User: The target is 4a-hydroxytetrahydrobiopterin dehydratase from Gemmatimonadota, possibly just one domain of it.

Target sequence: MPTNEPLISGPGLDARLALLAGWASDGAWITREYGTDGWRTTMLVVGAIAFVAEAANHHPDLGVHWDRVTVRLQTHSAGGITEKDLQLAERLEQTITWKPTGGFPGLEGQAGDWLRT

Starting antibody Fv: VH: DVQLQESGPSLVKPSQTLSLTCSVTGDSVSNNGWSWIRKFPGNRLEYMGYVGDGDRTYYNPSLKSRISITRDTSKNQYYLDLNSVTTEDTATYYCANAGFQYWGQGTLVTVSA VL: DIVLTQSPATLSVTPGNSVSLSCRASQSVSTSLHWYQQKSHESPRLLIKYASTRMSGIPSRFSGSGSGTDFTLSINSVETEDFGMYFCQQIYLNSITFGGGTKLEIK

Modelled complex:
Amino acid sequence: MPTNEPLISGPGLDARLALLAGWASDGAWITREYGTDGWRTTMLVVGAIAFVAEAANHHPDLGVHWDRVTVRLQTHSAGGITEKDLQLAERLEQTITWKPTGGFPGLEGQAGDWLRT
Amino acid sequence: DVQLQESGPSLVKPSQTLSLTCSVTGDSVSNNGWSWIRKFPGNRLEYMGYVGDGDRTYYNPSLKSRISITRDTSKNQYYLDLNSVTTEDTATYYCANAGFQYWGQGTLVTVSA
Amino acid sequence: DIVLTQSPATLSVTPGNSVSLSCRASQSVSTSLHWYQQKSHESPRLLIKYASTRMSGIPSRFSGSGSGTDFTLSINSVETEDFGMYFCQQIYLNSITFGGGTKLEIK
Repeated sequence: MPTNEPLISGPGLDARLALLAGWASDGAWITREYGTDGWRTTMLVVGAIAFVAEAANHHPDLGVHWDRVTVRLQTHSAGGITEKDLQLAERLEQTITWKPTGGFPGLEGQAGDWLRT
Repeated sequence: DVQLQESGPSLVKPSQTLSLTCSVTGDSVSNNGWSWIRKFPGNRLEYMGYVGDGDRTYYNPSLKSRISITRDTSKNQYYLDLNSVTTEDTATYYCANAGFQYWGQGTLVTVSA
Repeated sequence: DIVLTQSPATLSVTPGNSVSLSCRASQSVSTSLHWYQQKSHESPRLLIKYASTRMSGIPSRFSGSGSGTDFTLSINSVETEDFGMYFCQQIYLNSITFGGGTKLEIK
């Protein structure tokens, strides 16, 4: 659908970000940084972001560094932050920070901290 | 662990300014936003407003220019000032973070001659 | 302003029975609706965020559903500790308002 996505700002935006740990806003974008233990993990994070963004048909700007990925989201056609940006951010958190603790007894998970939160 | 606590007078005379303080521990008042909410005697809740990043504020239009919400990062506190109060401003006042996950205990303020 | 209308105003129930509390919005708020419990002399407690997501530590007998204008909080097998006030709150876009509340009391 073109263009008329309502902008989210003020108390609504702040309430959403307070429930979405690690994400912040500069007023025009929401942002997140995923720290990693090095390039291999960084590229896995990039791949996960790419997959989720493509499936959602909504894409962030990324900064890719040796041990971190920076993520910036807005809805360009709306000129600001919309529901699309916040929903994508929520899905990214669920995907990237997921661990098999408690609910997946057959899955042991990673032994070390490959992501810095 | 984030904790909020309201403080201030329990009795204010009509036409005066109601001034309340919220003390925050476990987080910095410079992070995100911080809100004031009140509950009237009939159990009606009203969102009053907040102060957030860059000292941006939002105020409920029903309070118009009577309300001011400010913060002091050095004391880790934020404040409510409500001008020209009437008996209709009698309520329990709460501070809360922007996500409404953490609330103060509430403080009853009575406006009475 | 987006008006939230909660019904019924008072709901009397025998412990062990199940109940549903209604919140209706004057215009769509998508899923940007929260549910709170408030017992006497306590602060509001966030139960359900975004219509259906239960907060950590909230018993599984609480659940939320709905989107747009019609929302429901369900409590299966009400326990004596559940009696008190229940409020809905919308946080759609740049607006925040509360419903008038439903008092859940022992029958």

Where does the antibody sit?

Advisor: It sits on a loop and the following helix near the target's N-terminus, from Pro6 to Leu19. This stretch offers nonpolar surface at Pro11, Ala15 and Leu19, and charges at Asp14 and Arg16. All structures and binding effects here are inferred by computation, not observed in experiments.

Antibody residues are marked HC for heavy chain or LC for light chain and numbered sequentially along each chain; unmarked residues belong to the target. Each mutant is built on and compared with the incumbent, the best design so far.

User: Could HC p.Phe100Ser cost the binder some of its grip on the target?

Advisor: Yes, the predicted grip loosens. HC Phe100, in CDR-H3, only grazes Ala15, and the serine mutant cannot be placed reliably. So light a contact hardly explains the loss, but the ring may also support the loop's shape. The starting design remains the incumbent.

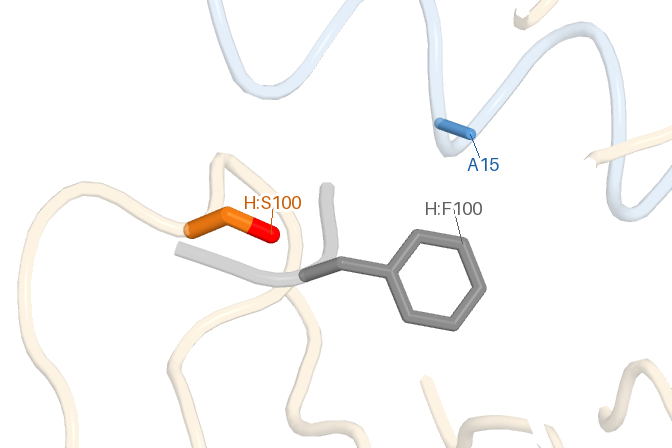
HC p.Phe100Ser beside Ala15, with the old side chain gray, the new one orange and the target's residues blue. In every panel, a dashed line is a polar contact in that particular model; the description keeps to bonds found in a majority of the models.

User: Does the mutant with HC p.Tyr58Ile and LC p.Ile96Phe hold on more tightly?

Advisor: Seemingly not; its computed grip stays similar. HC Tyr58 in CDR-H2 and LC Ile96 in CDR-L3 both rest against Pro11. The replacements keep hydrophobic material there, which may suit the proline ring, but the mutant's pose is uncertain. Neither edit is kept.

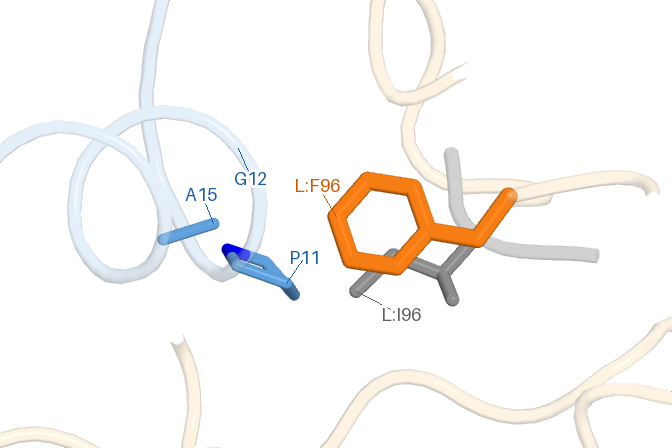
LC p.Ile96Phe with Pro11, Gly12 and Ala15.

User: What's the verdict on HC p.Ala98Gly?

Advisor: Unfavourable, with weaker predicted binding. HC Ala98 lies against Asp14, and no dependable pose emerges with glycine. Removing the methyl group probably sacrifices that fit and makes CDR-H3 more flexible, so alanine stays.

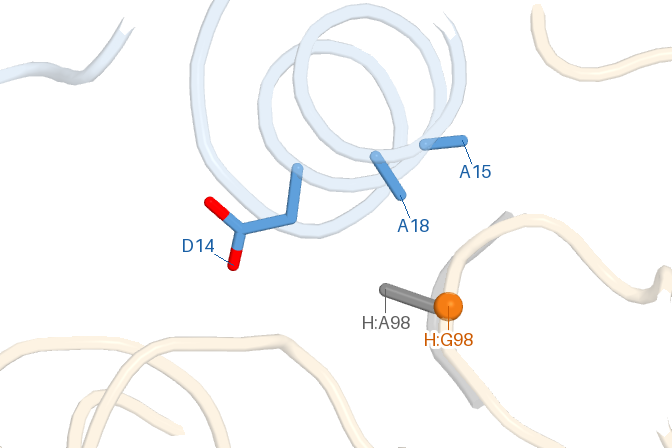
HC p.Ala98Gly, overlaid on the incumbent's pose, with Asp14, Ala15 and Ala18.

User: How do LC p.Ser30Tyr, p.Ser32Ala and p.Asn94Asp look together?

Advisor: Promising: modelled binding improves, and this mutant becomes the incumbent. In CDR-L1, LC Ser30 has no lasting contact, whereas tyrosine reaches Glu83 on another helix. LC Ala32 brushes Arg16 as the serine does. In CDR-L3, LC Asp94 settles against Pro11, which the asparagine only skims.

Elsewhere, HC Phe100 closes on Ala15 and LC Lys49 on Leu19. LC Tyr50 moves its hydrogen bond from the Arg16 side chain to its backbone, and LC Leu93 loses a backbone bond to Gly12. A broader footprint may explain the gain, but no single edit can take the credit.

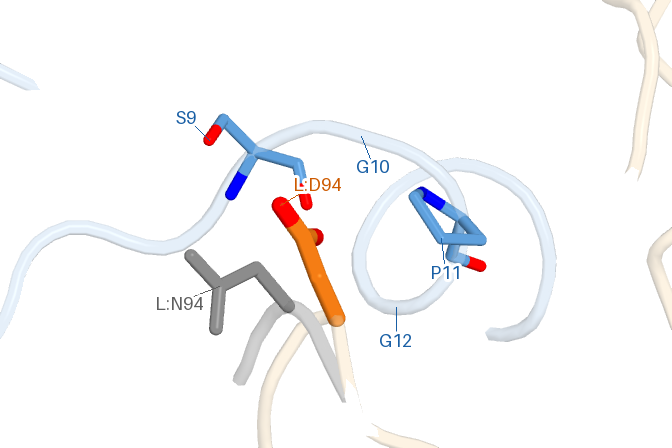
LC p.Asn94Asp with Ser9, Gly10, Pro11 and Gly12.

User: Would LC p.Ile91Glu bind better or worse than the incumbent?

Advisor: Far worse, by prediction, so it is dropped. LC Ile91, in CDR-L3, presses against Ala15 and Arg16, and the glutamate mutant has no trustworthy pose. A nearby arginine might seem to invite an acid, but burying a carboxylate beside Ala15 probably costs more than any salt bridge returns.

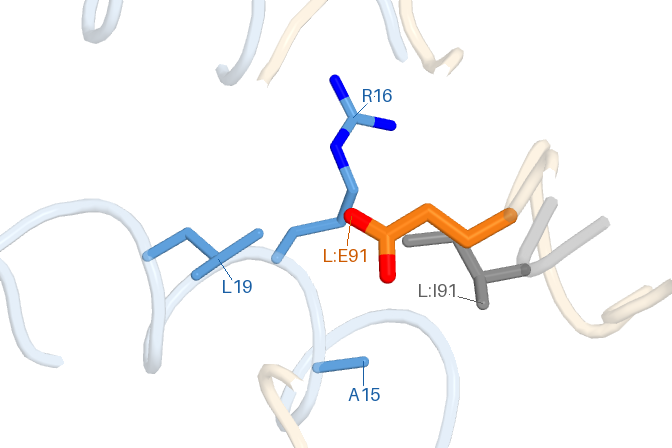
LC p.Ile91Glu with Ala15, Arg16 and Leu19.

User: In which direction do HC p.Tyr50Leu and p.Gly99Trp push binding?

Advisor: Steeply downward in the prediction, with no clear pose, and neither is kept. HC Tyr50, in CDR-H2, covers Gly10, Pro11 and Asp14 and hydrogen-bonds to Asp14, which leucine's side chain cannot do. HC Gly99 lies just over Ala15, Ala18 and Leu19, where tryptophan may not fit. Either edit could be responsible.

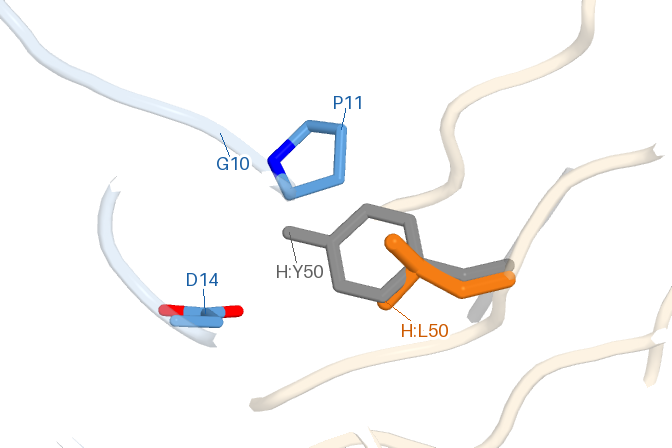
HC p.Tyr50Leu, overlaid on the incumbent's pose, with Gly10, Pro11 and Asp14.

User: Could LC p.Ile91Thr weaken the binder's grip?

Advisor: No, the predicted grip tightens greatly, making this the new incumbent. Threonine keeps isoleucine's contact with Ala15 but gives up the one with Arg16. Meanwhile, LC Thr31 gains a hydrogen bond to Gln87, and LC Tyr50 reaches Leu20. A smaller side chain probably lets the light chain seat more closely. Given the glutamate result, this spot seems to want something compact and uncharged.

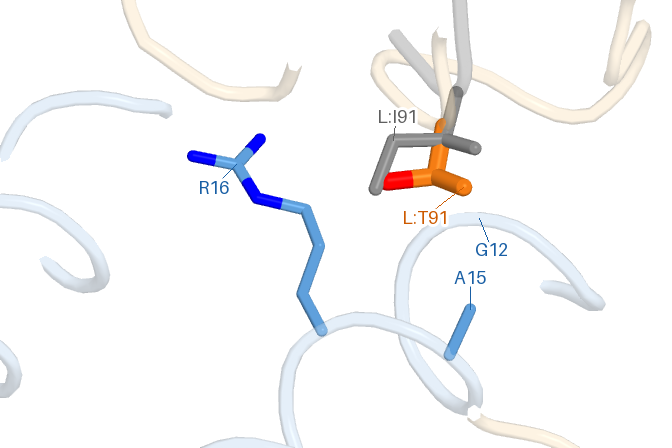
LC p.Ile91Thr with Gly12, Ala15 and Arg16.

User: Does LC p.Leu93Met hold the target more tightly?

Advisor: Seemingly not; the modelled grip stays similar. LC Leu93, in CDR-L3, now only skims Pro6, Leu7, Ile8 and Gly12. Methionine nestles against Pro6, and the backbone hydrogen bond to Gly12 returns, but these contacts bring no evident benefit. Leucine stays.

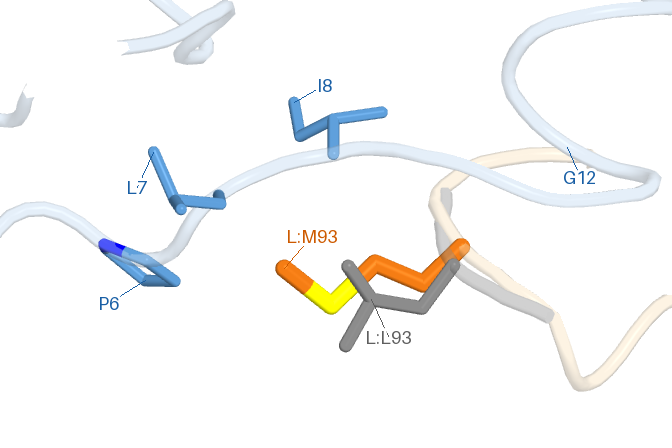
LC p.Leu93Met with Pro6, Leu7, Ile8 and Gly12.

User: What's the verdict on LC p.Tyr50Phe with LC p.Ile96Glu?

Advisor: Unfavourable: computed binding weakens, and the incumbent stands. In CDR-L2, phenylalanine retains LC Tyr50's contacts with Arg16, Leu19, Leu20 and Glu90 but loses the hydrogen bond to the Arg16 backbone. LC Glu96 still meets Pro11 and adds a bond to the Gly12 backbone, while HC Phe100 slips off Ala15. The missing hydroxyl, a charge beside nonpolar Pro11, or both could be the cause.

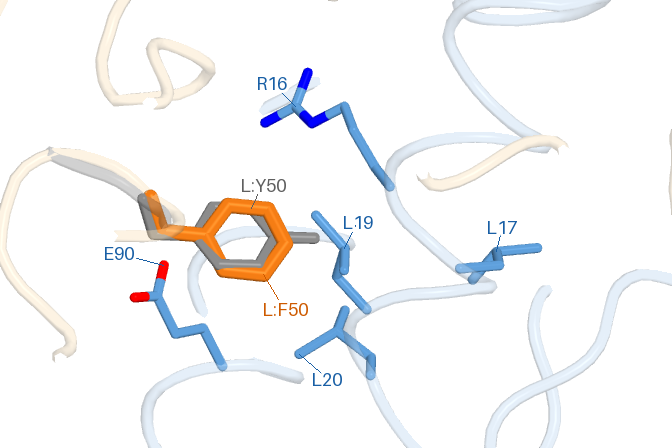
LC p.Tyr50Phe with Arg16, Leu17, Leu19, Leu20 and Glu90.

User: How does HC p.Asn32Gly look?

Advisor: Unremarkable, with predicted binding essentially unchanged. Neither residue at this CDR-H1 position makes a persistent contact with the target, and the edit is not adopted.

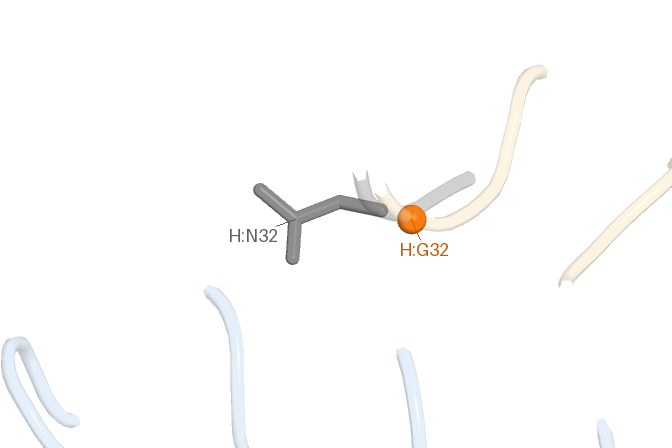
HC p.Asn32Gly, with no target residue near enough to be drawn.

User: Would a mutant with LC p.Ala32Tyr, p.Tyr50His and p.Ile96Thr bind better or worse?

Advisor: Much worse than the incumbent, as modelled, and its pose is unresolved. LC Ala32 now fits against Arg16, where tyrosine could crowd the interface. Histidine is shorter than LC Tyr50 and may miss its backbone hydrogen bond, while threonine offers Pro11 less nonpolar surface than LC Ile96. These effects cannot be separated, and all three edits are dropped.

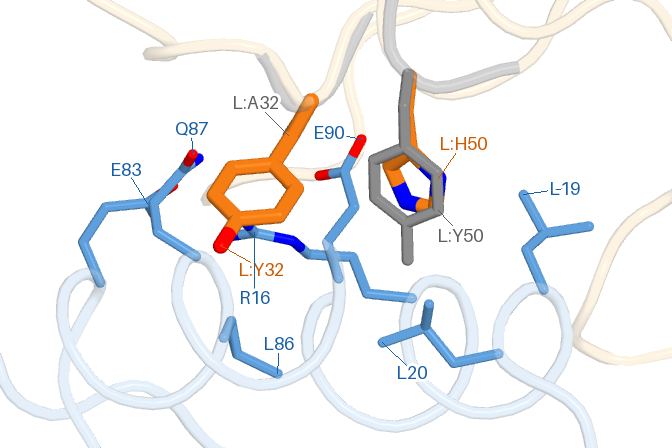
LC p.Tyr50His and p.Ala32Tyr, overlaid on the incumbent's pose, with target residues including Arg16, Leu19, Glu83 and Glu90.

User: Which way do LC p.Leu33Phe and p.Ser95Pro push binding?

Advisor: Upward, according to the prediction, and both enter the incumbent. Neither position engages the target before or after, so the effect appears indirect. LC Leu46 now meets Leu19, LC Thr91 meets Gly12, and LC Asp94 hydrogen-bonds to the Gly12 backbone. Proline may stiffen CDR-L3, and phenylalanine may adjust the packing beneath CDR-L1, though their separate shares are unknown.

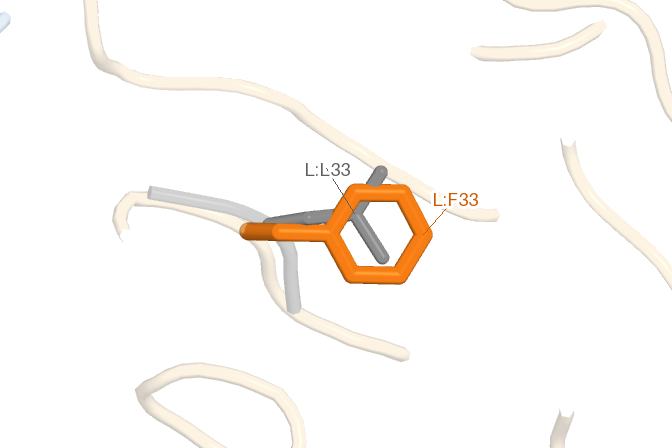
LC p.Leu33Phe, with no target residue within drawing range.

User: Could HC p.Asn32Gly, p.Asp53Lys and p.Arg56Glu together cost some grip?

Advisor: No, the computed grip stays about as before. None of the original residues holds the target, nor do the new glycine and lysine. HC Glu56, in CDR-H2, brings a like charge near Asp14 with no evident net penalty, perhaps because water screens it. The incumbent is unchanged.

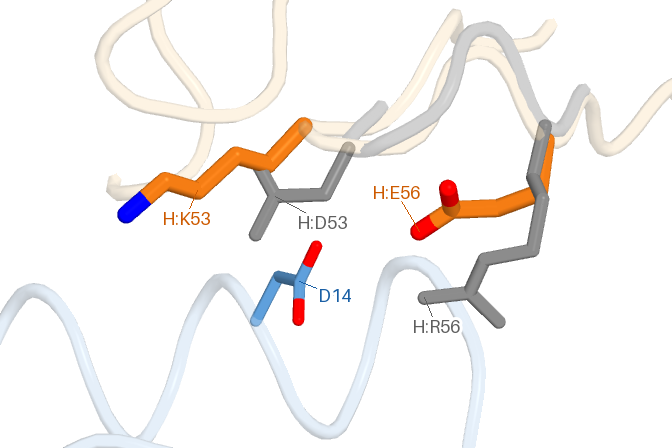
HC p.Arg56Glu and p.Asp53Lys with Asp14.

User: Does HC p.Asp53Lys combined with LC p.Asp94Asn hold on more tightly?

Advisor: Seemingly not; the predicted grip is similar, and neither edit is kept. HC Lys53 again stays clear of the target. LC Asn94 preserves aspartate's Pro11 contact and Gly12 backbone bond, and adds a bond to the Ser9 backbone. HC Tyr50 picks up Gly10 and LC Tyr92 picks up Ile8, while LC Thr91 leaves Gly12. Hydrogen bonding seems to matter more than charge at LC position 94.

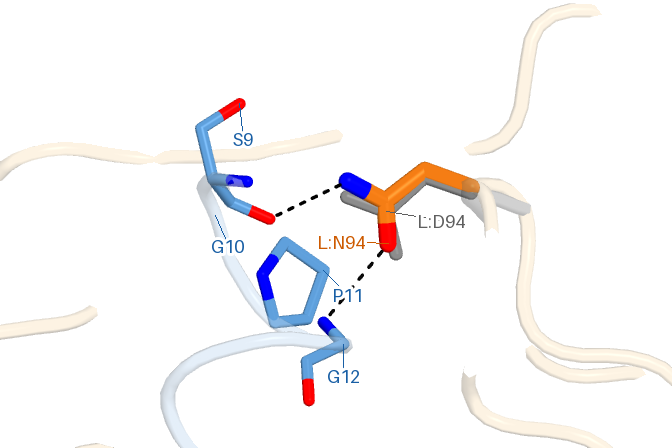
LC p.Asp94Asn with Ser9, Gly10, Pro11 and Gly12.

User: What's the verdict on LC p.Tyr30Lys, p.His34Met and p.Tyr50Trp?

Advisor: Very unfavourable, with far weaker modelled binding, so the incumbent stands. LC Lys30 still touches Glu83, but LC Met34 loses histidine's contact with Leu19. LC Trp50 covers tyrosine's patch plus Leu20, yet lacks the bond to the Arg16 backbone. LC Thr31 switches its hydrogen bond from Glu90 to Glu83, LC Tyr92 trades Glu83 for Pro6, and LC Thr91 leaves Gly12. The light chain seems to shift, though no one edit can be blamed.

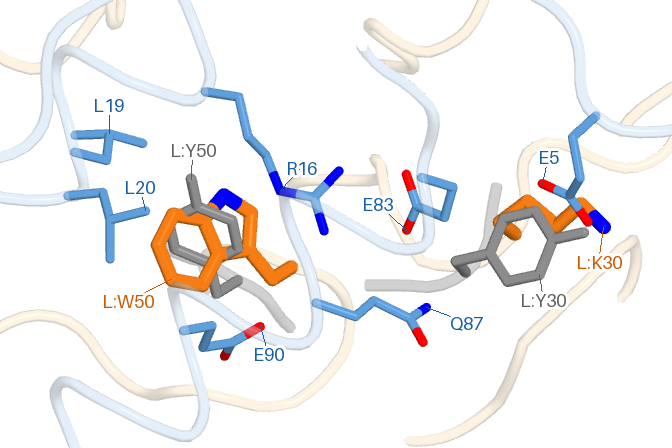
LC p.Tyr50Trp and p.Tyr30Lys with target residues including Arg16, Leu19, Leu20, Glu83 and Glu90.

User: How does HC p.Tyr58Val look alongside LC p.Lys49Ala and p.Asp94Ile?

Advisor: Poor; predicted binding deteriorates sharply, and the pose is in doubt. Valine offers Pro11 less surface than HC Tyr58. Alanine removes the framework side chain of LC Lys49, which lies along Leu19 and bonds to its backbone. Isoleucine cannot supply LC Asp94's bond to the Gly12 backbone. Any of these could contribute, and none is kept.

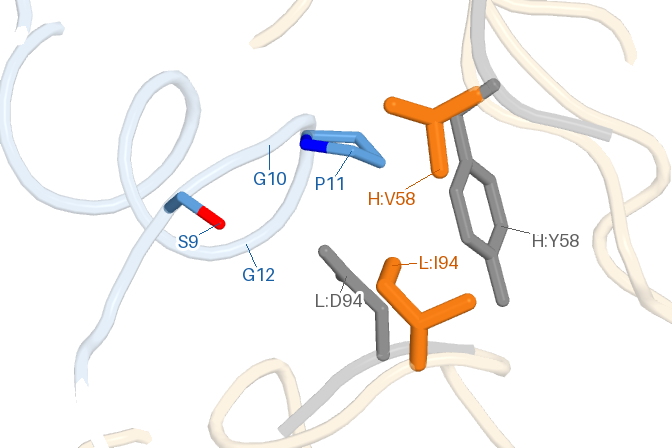
LC p.Asp94Ile and HC p.Tyr58Val, overlaid on the incumbent's pose, with Ser9, Gly10, Pro11 and Gly12.

User: Which design comes out best overall?

Advisor: The one carrying LC p.Ser30Tyr, p.Ser32Ala, p.Leu33Phe, p.Ile91Thr, p.Asn94Asp and p.Ser95Pro, with the original heavy chain. It is predicted to bind far better than the start, and its interface is modelled with confidence.

Final sequence: VH: DVQLQESGPSLVKPSQTLSLTCSVTGDSVSNNGWSWIRKFPGNRLEYMGYVGDGDRTYYNPSLKSRISITRDTSKNQYYLDLNSVTTEDTATYYCANAGFQYWGQGTLVTVSA VL: DIVLTQSPATLSVTPGNSVSLSCRASQSVYTAFHWYQQKSHESPRLLIKYASTRMSGIPSRFSGSGSGTDFTLSINSVETEDFGMYFCQQTYLDPITFGGGTKLEIK

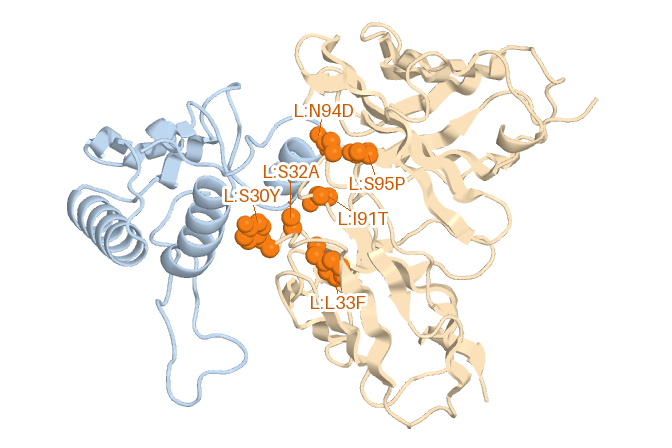
The whole final complex, with the target pale blue, the binder pale orange and side chains that differ from the start as orange spheres.

User: What does this target want from a binder?

Advisor: The predictions favour a close fit along the helix from Pro11 to Leu19. Aromatic and aliphatic side chains from HC Tyr47, HC Tyr50, HC Tyr58 and LC Ile96 surround Pro11. HC Tyr50 and HC Ala98 meet Asp14, while HC Phe100 and a compact, uncharged LC Thr91 meet Ala15, with small LC Ala32 beside Arg16. Leu19 is enclosed by HC Gln101 and LC His34, Leu46, Lys49 and Tyr50.

They also favour polar groups that reach the target's backbone: aspartate or asparagine at LC 94 for Gly12, LC Tyr50 for Arg16 and LC Lys49 for Leu19. On the other helix, LC Tyr30 and LC Tyr92 rest against Glu83, and LC Thr31 bonds to Gln87 and Glu90. LC Phe33 and LC Pro95, as a pair, appear to help from behind the interface.

They disfavour glutamate at LC 91 and trimming HC Ala98 or HC Phe100. Replacing either chain's Tyr50, or adding bulk at HC 99 or LC 32, also looks risky, though that evidence comes only from combined edits.